A lone tryptophan sits in a loop at the edge of an otherwise helical patch on a sulfurtransferase from Hahellaceae. The rest of the patch offers a leucine and a valine, a mix of charged side chains and several glutamines. Our binder is a nanobody, and a script tries changes to it, always building on the running best. Every structure and outcome here is a computer prediction, not a measurement.

The target: MARTEFPTDKEGFLRDTRDWSESVAHELARAGSIELDPPRLKLLVAARDYYDQYGQAPLARSFVRHCQQQDPAVSSMTLMQYFPPSSQAGSSIKQICRIAGLPKPPGCL

The starting nanobody: DVQLQESGGGLVQAGGSLRLSCAASGSFSRFYNMGWWRQAPGKEREFVARINDSGRKLLADSVKGRFTISIDSAENTLALQMNRLKPEDTAVYYCFARGFSRYWGQGTQVTVSS

Structure prediction before any mutation:
Amino acid sequence: MARTEFPTDKEGFLRDTRDWSESVAHELARAGSIELDPPRLKLLVAARDYYDQYGQAPLARSFVRHCQQQDPAVSSMTLMQYFPPSSQAGSSIKQICRIAGLPKPPGCL
Amino acid sequence: DVQLQESGGGLVQAGGSLRLSCAASGSFSRFYNMGWWRQAPGKEREFVARINDSGRKLLADSVKGRFTISIDSAENTLALQMNRLKPEDTAVYYCFARGFSRYWGQGTQVTVSS
């Protein structure tokens, strides 16, 4: 598998969401020191489904509501558990959108 | 390289029933949700029903109470039971699966005559 065949901005967001694939997702996660496992992958897929449905990257509250339609146990704590906020990585939702290959969310924290 | 194959479409009189099936070339455990979409001539494709990996189901309002979605894990098939069919249900029905990628079947025609 070839490395870095997908252009990103300086924060690591894909410049074209159509470049996203399973291998790209693992590369984006590794750049943030995250190893993708089944629960993290499910969250990334949910974020891409949100984007396909609404045409925009999700904010945290909207994303949690979206996930709860299929799994009522999902909460903001779930996002923080799998994608811990930090000064380097940013908020959980910012990390989810970056690794899911989506545009940077509006008002990103 | 997952392939989805629909079956069970056909012509039926209004008020009748049809059962659509969808077989996958791989295990259903790889999918986070599966479902059915349909497209009538001259219309946009619309959601019909889905079932997720926890067994939770969602049906479009237009088919609630008439359609039932289910998975047979032993047969590795997704089913759509369609009862009390109306001419408005006439469409090509597509099996859909969401894992890391999106997989679509080729579609099966359902025609409901008045």

Numbering runs sequentially along each chain, rather than by an antibody scheme. Every change is in the binder.

The first candidate is N52R+R98Y. In the binder's CDR2 loop, Asn52 hydrogen-bonds to the backbone of target Gln70, while Arg98 in CDR3 rests on target Val45 and forms a salt bridge with Asp49. Following these changes, the binder is predicted to bind more weakly. It has no reliable pose. Tyrosine cannot replace arginine's positive charge, which may be part of the trouble.

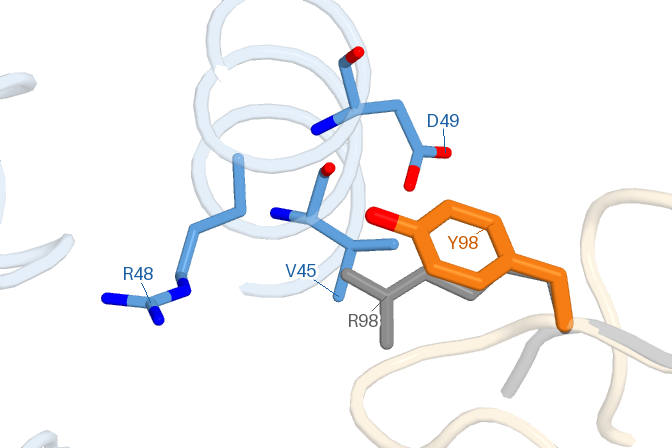
R98Y overlaid on the earlier pose near target Val45, Arg48 and Asp49, with the old side chain gray, the new one orange and the target's residues blue. Here and below, any dashes link polar atoms that lie close in one sampled model; some don't hold up in repeat predictions, and the text doesn't count them.

N52G+D53K+S54T+R56G rewrites CDR2. Asn52 and Arg56 both hydrogen-bond to the target's Gln70 backbone, and Arg56 also lies against Gln70 and Pro72. Binder Asp53 pairs with target Lys42, and Ser54 has no lasting contact. The set favors predicted binding and becomes the running best.

Gly56 now bonds to Gln70 through its own backbone, Gly52 and Thr54 only graze that residue, and Lys53 finds no steady partner. The pose shifts: binder Asn33 gains a hydrogen bond to target Asp49, Arg50 settles against that aspartate as Arg102 lets go of it, and framework Phe47 meets target Gln53. Trimming side chains may let the loop sit differently, though no single change can take the credit.

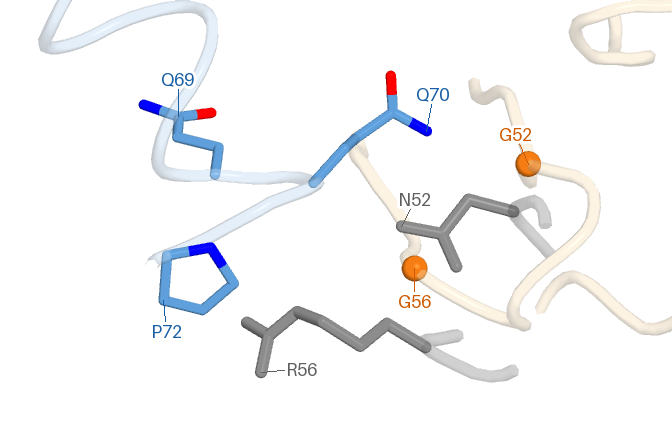
R56G and N52G beside target Gln69, Gln70 and Pro72.

I51K+G56V+L58Y+R102Y alters CDR2's contacts with target Gln70: Ile51 brushes it, Gly56 bonds to it, and Leu58 leans on it and Gln69. In CDR3, Arg102 forms a salt bridge with target Asp52. Honestly, this mutant looks like a big step backward in the model. Its placement is uncertain, perhaps because of added bulk in CDR2 and the lost charge pair.

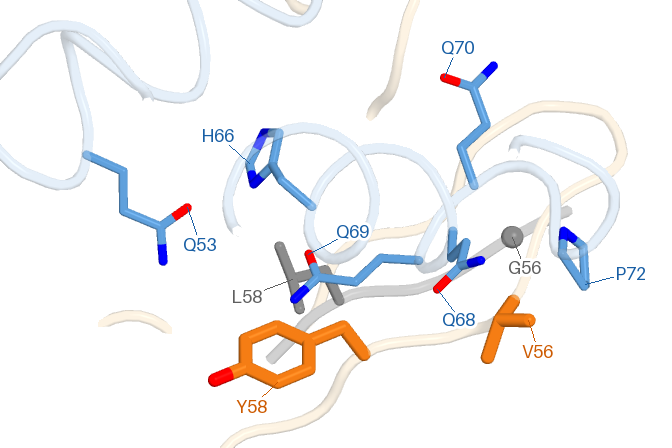
L58Y and G56V among target Gln53, His66, Gln68, Gln69, Gln70 and Pro72.

N33M+G99A replaces CDR1's Asn33, hydrogen-bonded to target Asp49, and CDR3's Gly99, which skims Val45. The variant is expected to bind far less strongly than the running best. The model cannot place it with confidence. Methionine has no amide to donate a hydrogen bond to aspartate, a plausible cost.

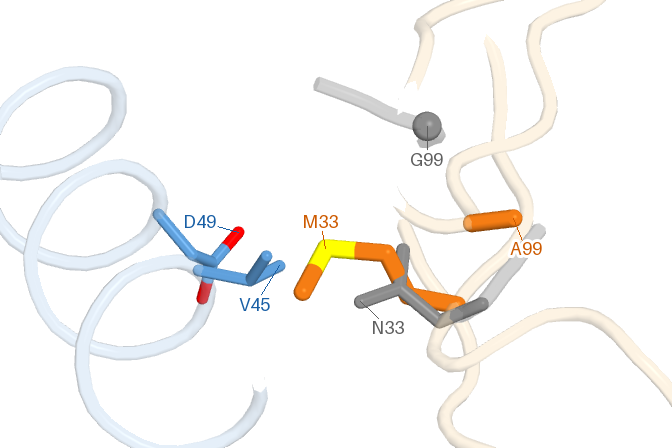
N33M and G99A near target Val45 and Asp49.

N33R+R50Y changes the same asparagine along with Arg50, which lies against target Asp49 and Gln70 and hydrogen-bonds to Gln53, His66 and Gln70. With this pair, computed binding is much weaker. No dependable pose emerges. Arginine's long, forked side chain can serve several polar partners at once, a job tyrosine probably cannot take over.

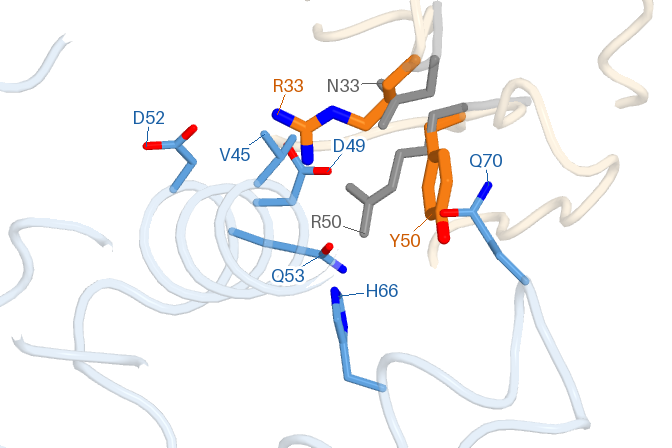
R50Y and N33R overlaid on the earlier pose, with target Val45, Asp49, Asp52, Gln53, His66 and Gln70.

In Y32A+I51Q+L58Q+G99V, the outgoing Tyr32 of CDR1 rests on target Lys42 and Val45, and Leu58 on Gln69 and Gln70. Ile51 and Gly99 make only glancing contact. The combination disfavors predicted binding.

Ala32 hardly reaches Val45, and Gln51 and Val99 stay marginal. Binder Gln58 gains hydrogen bonds to target Gln53 and Gln69, with further gains at Trp37 and Gly52. However, Arg50 loses its packing on Asp49 and its bonds to His66 and Gln70. The new contacts apparently do not make up for that and the missing ring.

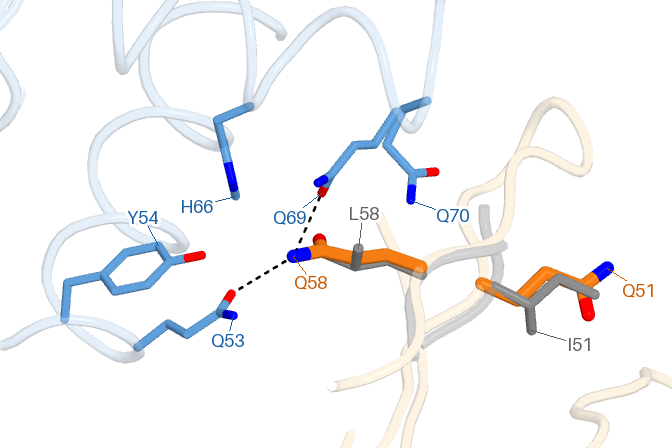
L58Q and I51Q with target Gln53, Tyr54, His66, Gln69 and Gln70.

Y32D+G99I+F100E+R102Y again changes Tyr32 and Gly99, both beside target Val45, and Arg102, the partner of target Asp52. It also replaces CDR3's Phe100, which nestles against target Trp20, Glu22, Leu41 and Val45. This mutant looks like a major setback in the prediction. Its pose is unresolved. Putting acids where rings covered greasy surface is likely costly, especially near the target's Glu22.

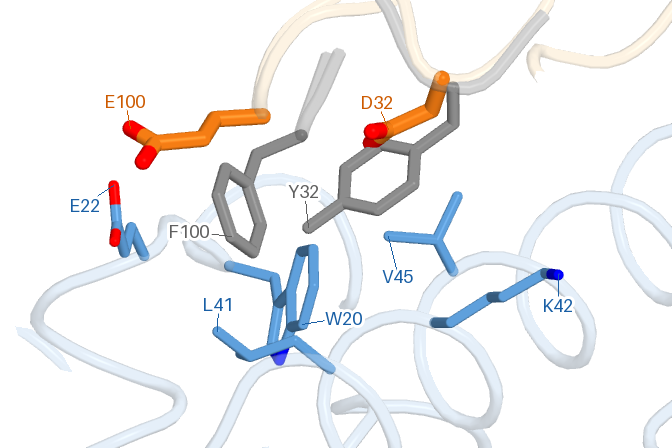
F100E and Y32D overlaid on the earlier pose, with target Trp20, Glu22, Leu41, Lys42 and Val45.

R50I+G52S swaps out the arginine bonded to target Gln53, His66 and Gln70, plus a glycine at the fringe of Gln70. The variant's predicted binding falls far below the running best's. The model finds no convincing arrangement. Isoleucine's side chain cannot hydrogen-bond at all, making it the likelier culprit.

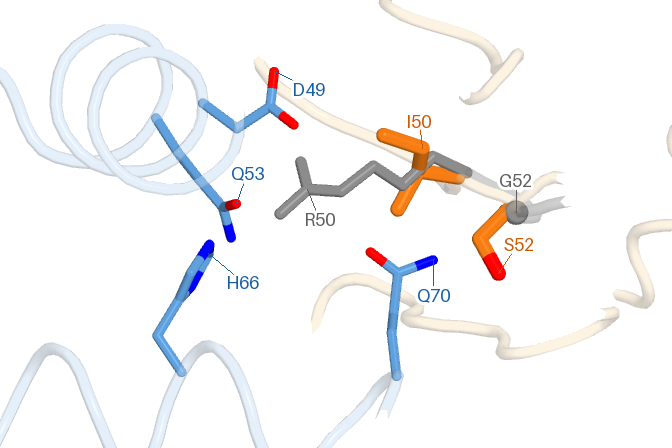
R50I and G52S overlaid on the earlier pose, with target Asp49, Gln53, His66 and Gln70.

Y32F+K57H+G99I+F100L changes both rings that lie on target Val45, the glycine that skims it, and Lys57, which brushes Gln69 and Gln70. Following these changes, the binder is expected to bind much more weakly. It lacks a trustworthy pose. Leucine may cover less surface than phenylalanine, but the contacts cannot say which change matters.

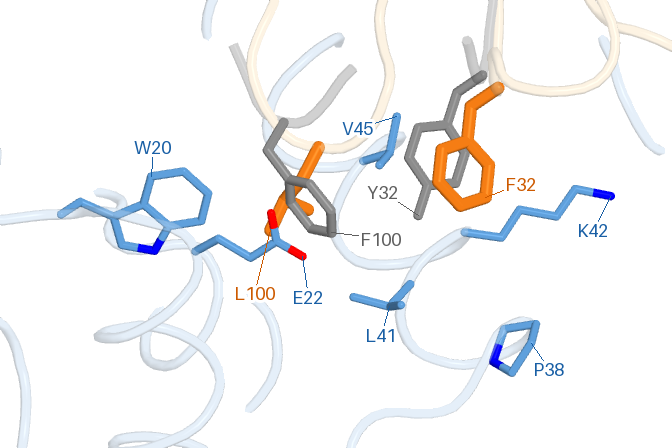
F100L and Y32F with target Trp20, Glu22, Pro38, Leu41, Lys42 and Val45.

R50G+F100Y removes the side chain that reaches target Gln53, His66 and Gln70, and adds a hydroxyl to the ring beside Trp20 and Leu41. The pair strongly disfavors binding in the model. Where this binder would sit is unclear. Losing Arg50's bonds could be explanation enough, so we learn little about tyrosine at 100.

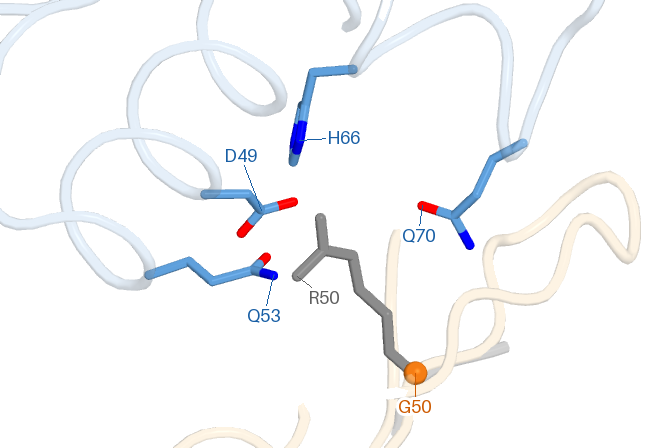
R50G overlaid on the earlier pose, with target Asp49, Gln53, His66 and Gln70.

Y32W+G99R enlarges the ring on target Lys42 and Val45 and replaces the glycine at Val45's edge. Honestly, this mutant looks like an improvement in predicted binding, and it becomes the running best.

Trp32 keeps the tyrosine's contacts and extends to target Leu41, while framework Trp37 picks up Gln53. Arg99 still only grazes Val45. A broader ring covering more hydrophobic surface is an appealing explanation, though the arginine may contribute too.

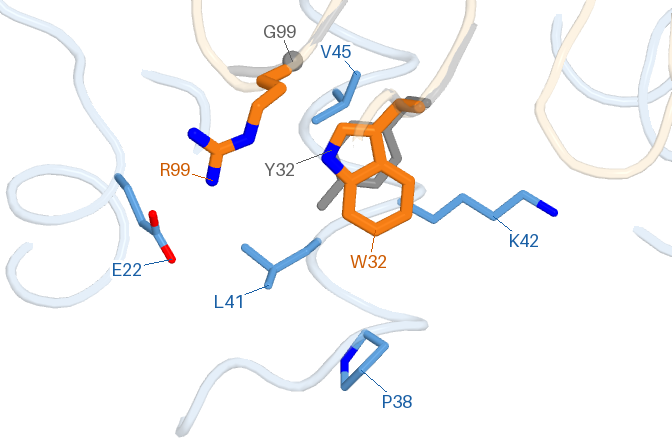
Y32W and G99R with target Glu22, Pro38, Leu41, Lys42 and Val45.

R50F+G56A+R98A+R102A changes the glycine bonded to target Gln70 and three arginines. By now Arg50 forms a salt bridge with target Asp49, Arg102 with Asp52, and Arg98 with both, despite the like charge of target Arg48 nearby. The variant is computed to bind far less strongly than the running best. No credible pose remains, probably because the aspartates have lost their positive partners.

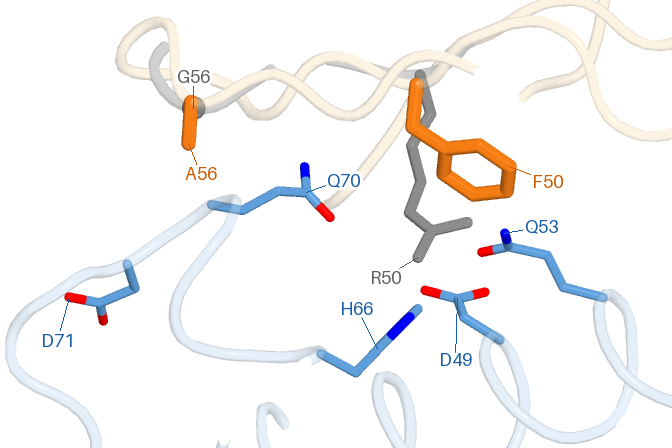
R50F and G56A overlaid on the earlier pose, with target Asp49, Gln53, His66, Gln70 and Asp71.

W32Y+G56R+R99G+S101T restores three starting residues, replacing Trp32 on target Leu41, Lys42 and Val45, Gly56 at Gln70, and Arg99 near Val45. Ser101 has no steady contact. After these changes, predicted binding is much weaker.

Tyr32 gives up Leu41 but reaches Ala46, Asp49 and Gln70, and Arg56 lies along Gln69, Gln70 and Pro72. Gly99 and Thr101 touch little or nothing. Meanwhile, binder Trp37, Phe47 and Arg50 lose their packing on target Asp52, Gln53 and Asp49, respectively. Touching more residues with one loop may not pay if it unseats the rest.

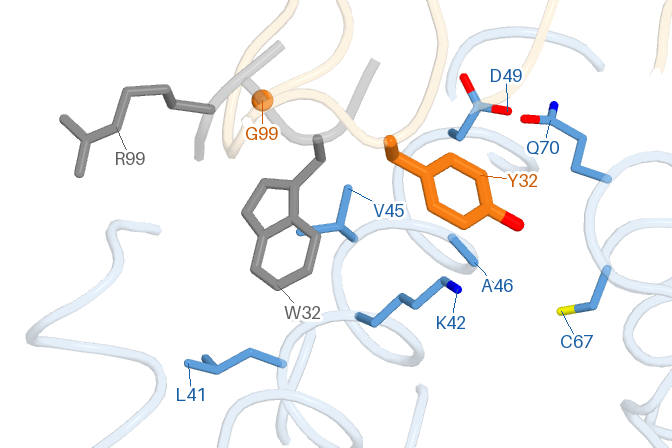
W32Y and R99G with target Leu41, Lys42, Val45, Ala46, Asp49, Cys67 and Gln70.

S29D+G52D adds acids at CDR1's Ser29, which has no regular partner, and at Gly52, which brushes target Gln70. The pair has a roughly neutral influence on predicted binding and is not kept. Binder Asp29 stays free, and binder Asp52 only grazes target Lys42 and Gln70. Asn33 gains a bond to Gln70 and Phe100 reaches Ser21, with no evident benefit.

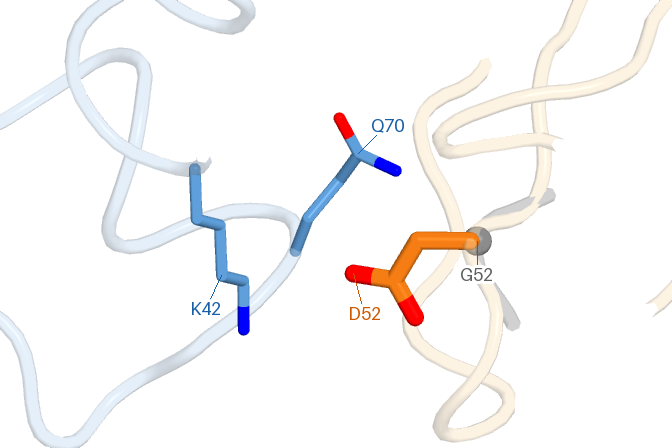
G52D near target Lys42 and Gln70.

N33H+I51N+G56E+R102N changes the residues bonded to target Asp49 (Asn33), Gln70 (Gly56) and Asp52 (Arg102), plus the peripheral Ile51. In the model, this mutant looks like a long step backward. It has no well-defined pose. Dropping a positive charge and adding a negative one probably suits this aspartate-bearing surface poorly.

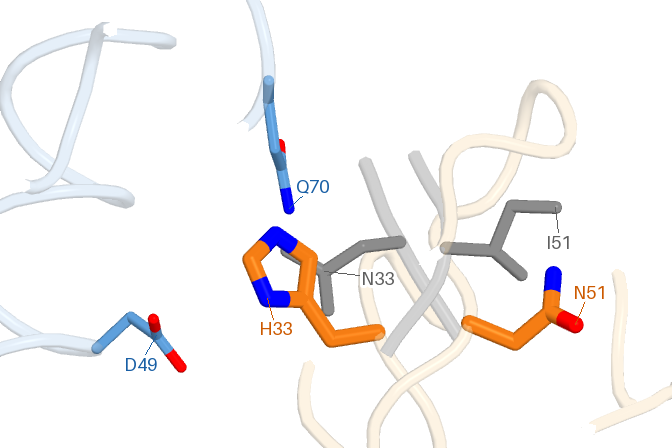
N33H and I51N near target Asp49 and Gln70.

R30S+G52D revisits the glycine beside target Gln70, this time with CDR1's Arg30, which makes no steady contact. The variant is predicted to bind more strongly than the running best and takes its place. Ser30 has no steady contact either, and binder Asp52 merely brushes Gln70. G52D was neutral alongside S29D, so the accompanying change seems to matter, but the contacts do not explain why.

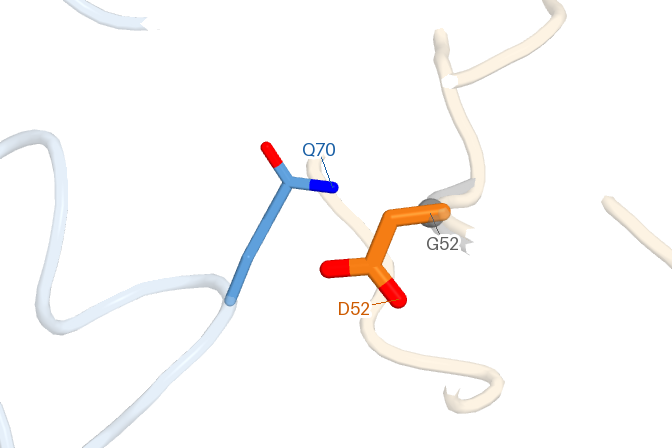
G52D beside target Gln70.

N33I+K57L puts hydrophobic side chains in place of Asn33, bonded to target Asp49, and Lys57, at the margin of Gln69 and Gln70. Following these changes, the binder is expected to bind far more weakly. The model settles on no firm pose. As with methionine, the lost hydrogen bond is a reasonable suspect.

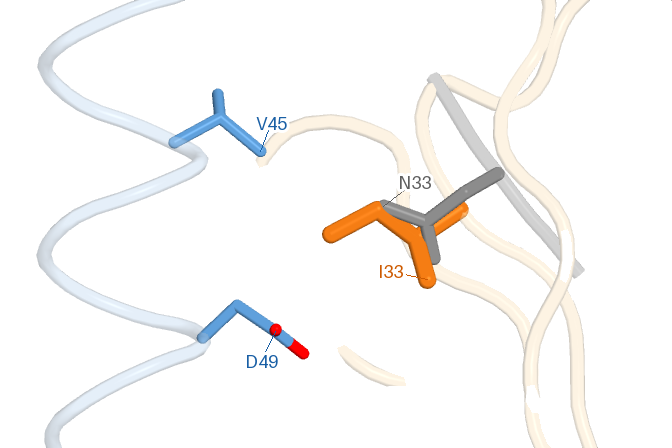
N33I near target Val45 and Asp49.

The overall best is therefore the R30S+G52D candidate, which differs from the start by R30S+Y32W+N52D+D53K+S54T+R56G+G99R. Its interface is confidently modelled, and its predicted binding is far better than the starting nanobody's.

The final sequence: DVQLQESGGGLVQAGGSLRLSCAASGSFSSFWNMGWWRQAPGKEREFVARIDKTGGKLLADSVKGRFTISIDSAENTLALQMNRLKPEDTAVYYCFARRFSRYWGQGTQVTVSS

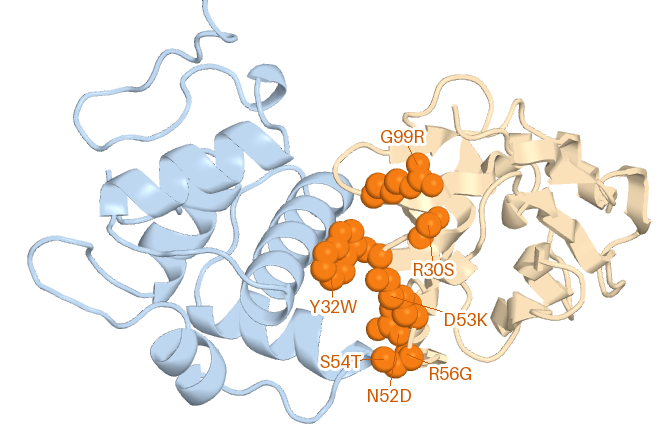
The final complex, with the target pale blue, the binder pale orange and the side chains that differ from the start as orange spheres.

So what does this target want? The predictions favor broad aromatic rings over its hydrophobic end: binder Trp32 on Leu41, Lys42 and Val45, and Phe100 beside Trp20. They favor arginines at binder positions 50, 98 and 102 facing target Asp49 and Asp52, with Arg50 also bonding to Gln53, His66 and Gln70, and a compact hydrogen-bond donor, Asn33, at Asp49. Around target Gln69 and Gln70, they favor Gly56's backbone bond and Leu58's packing, while framework Trp37 and Phe47 rest on target Asp52 and Gln53.

Changes were always tested in groups, so these preferences are inferences. Still, the predictions argue against removing those arginines, replacing Asn33, adding a side chain at 56, or making the residues at 32 and 100 small or acidic.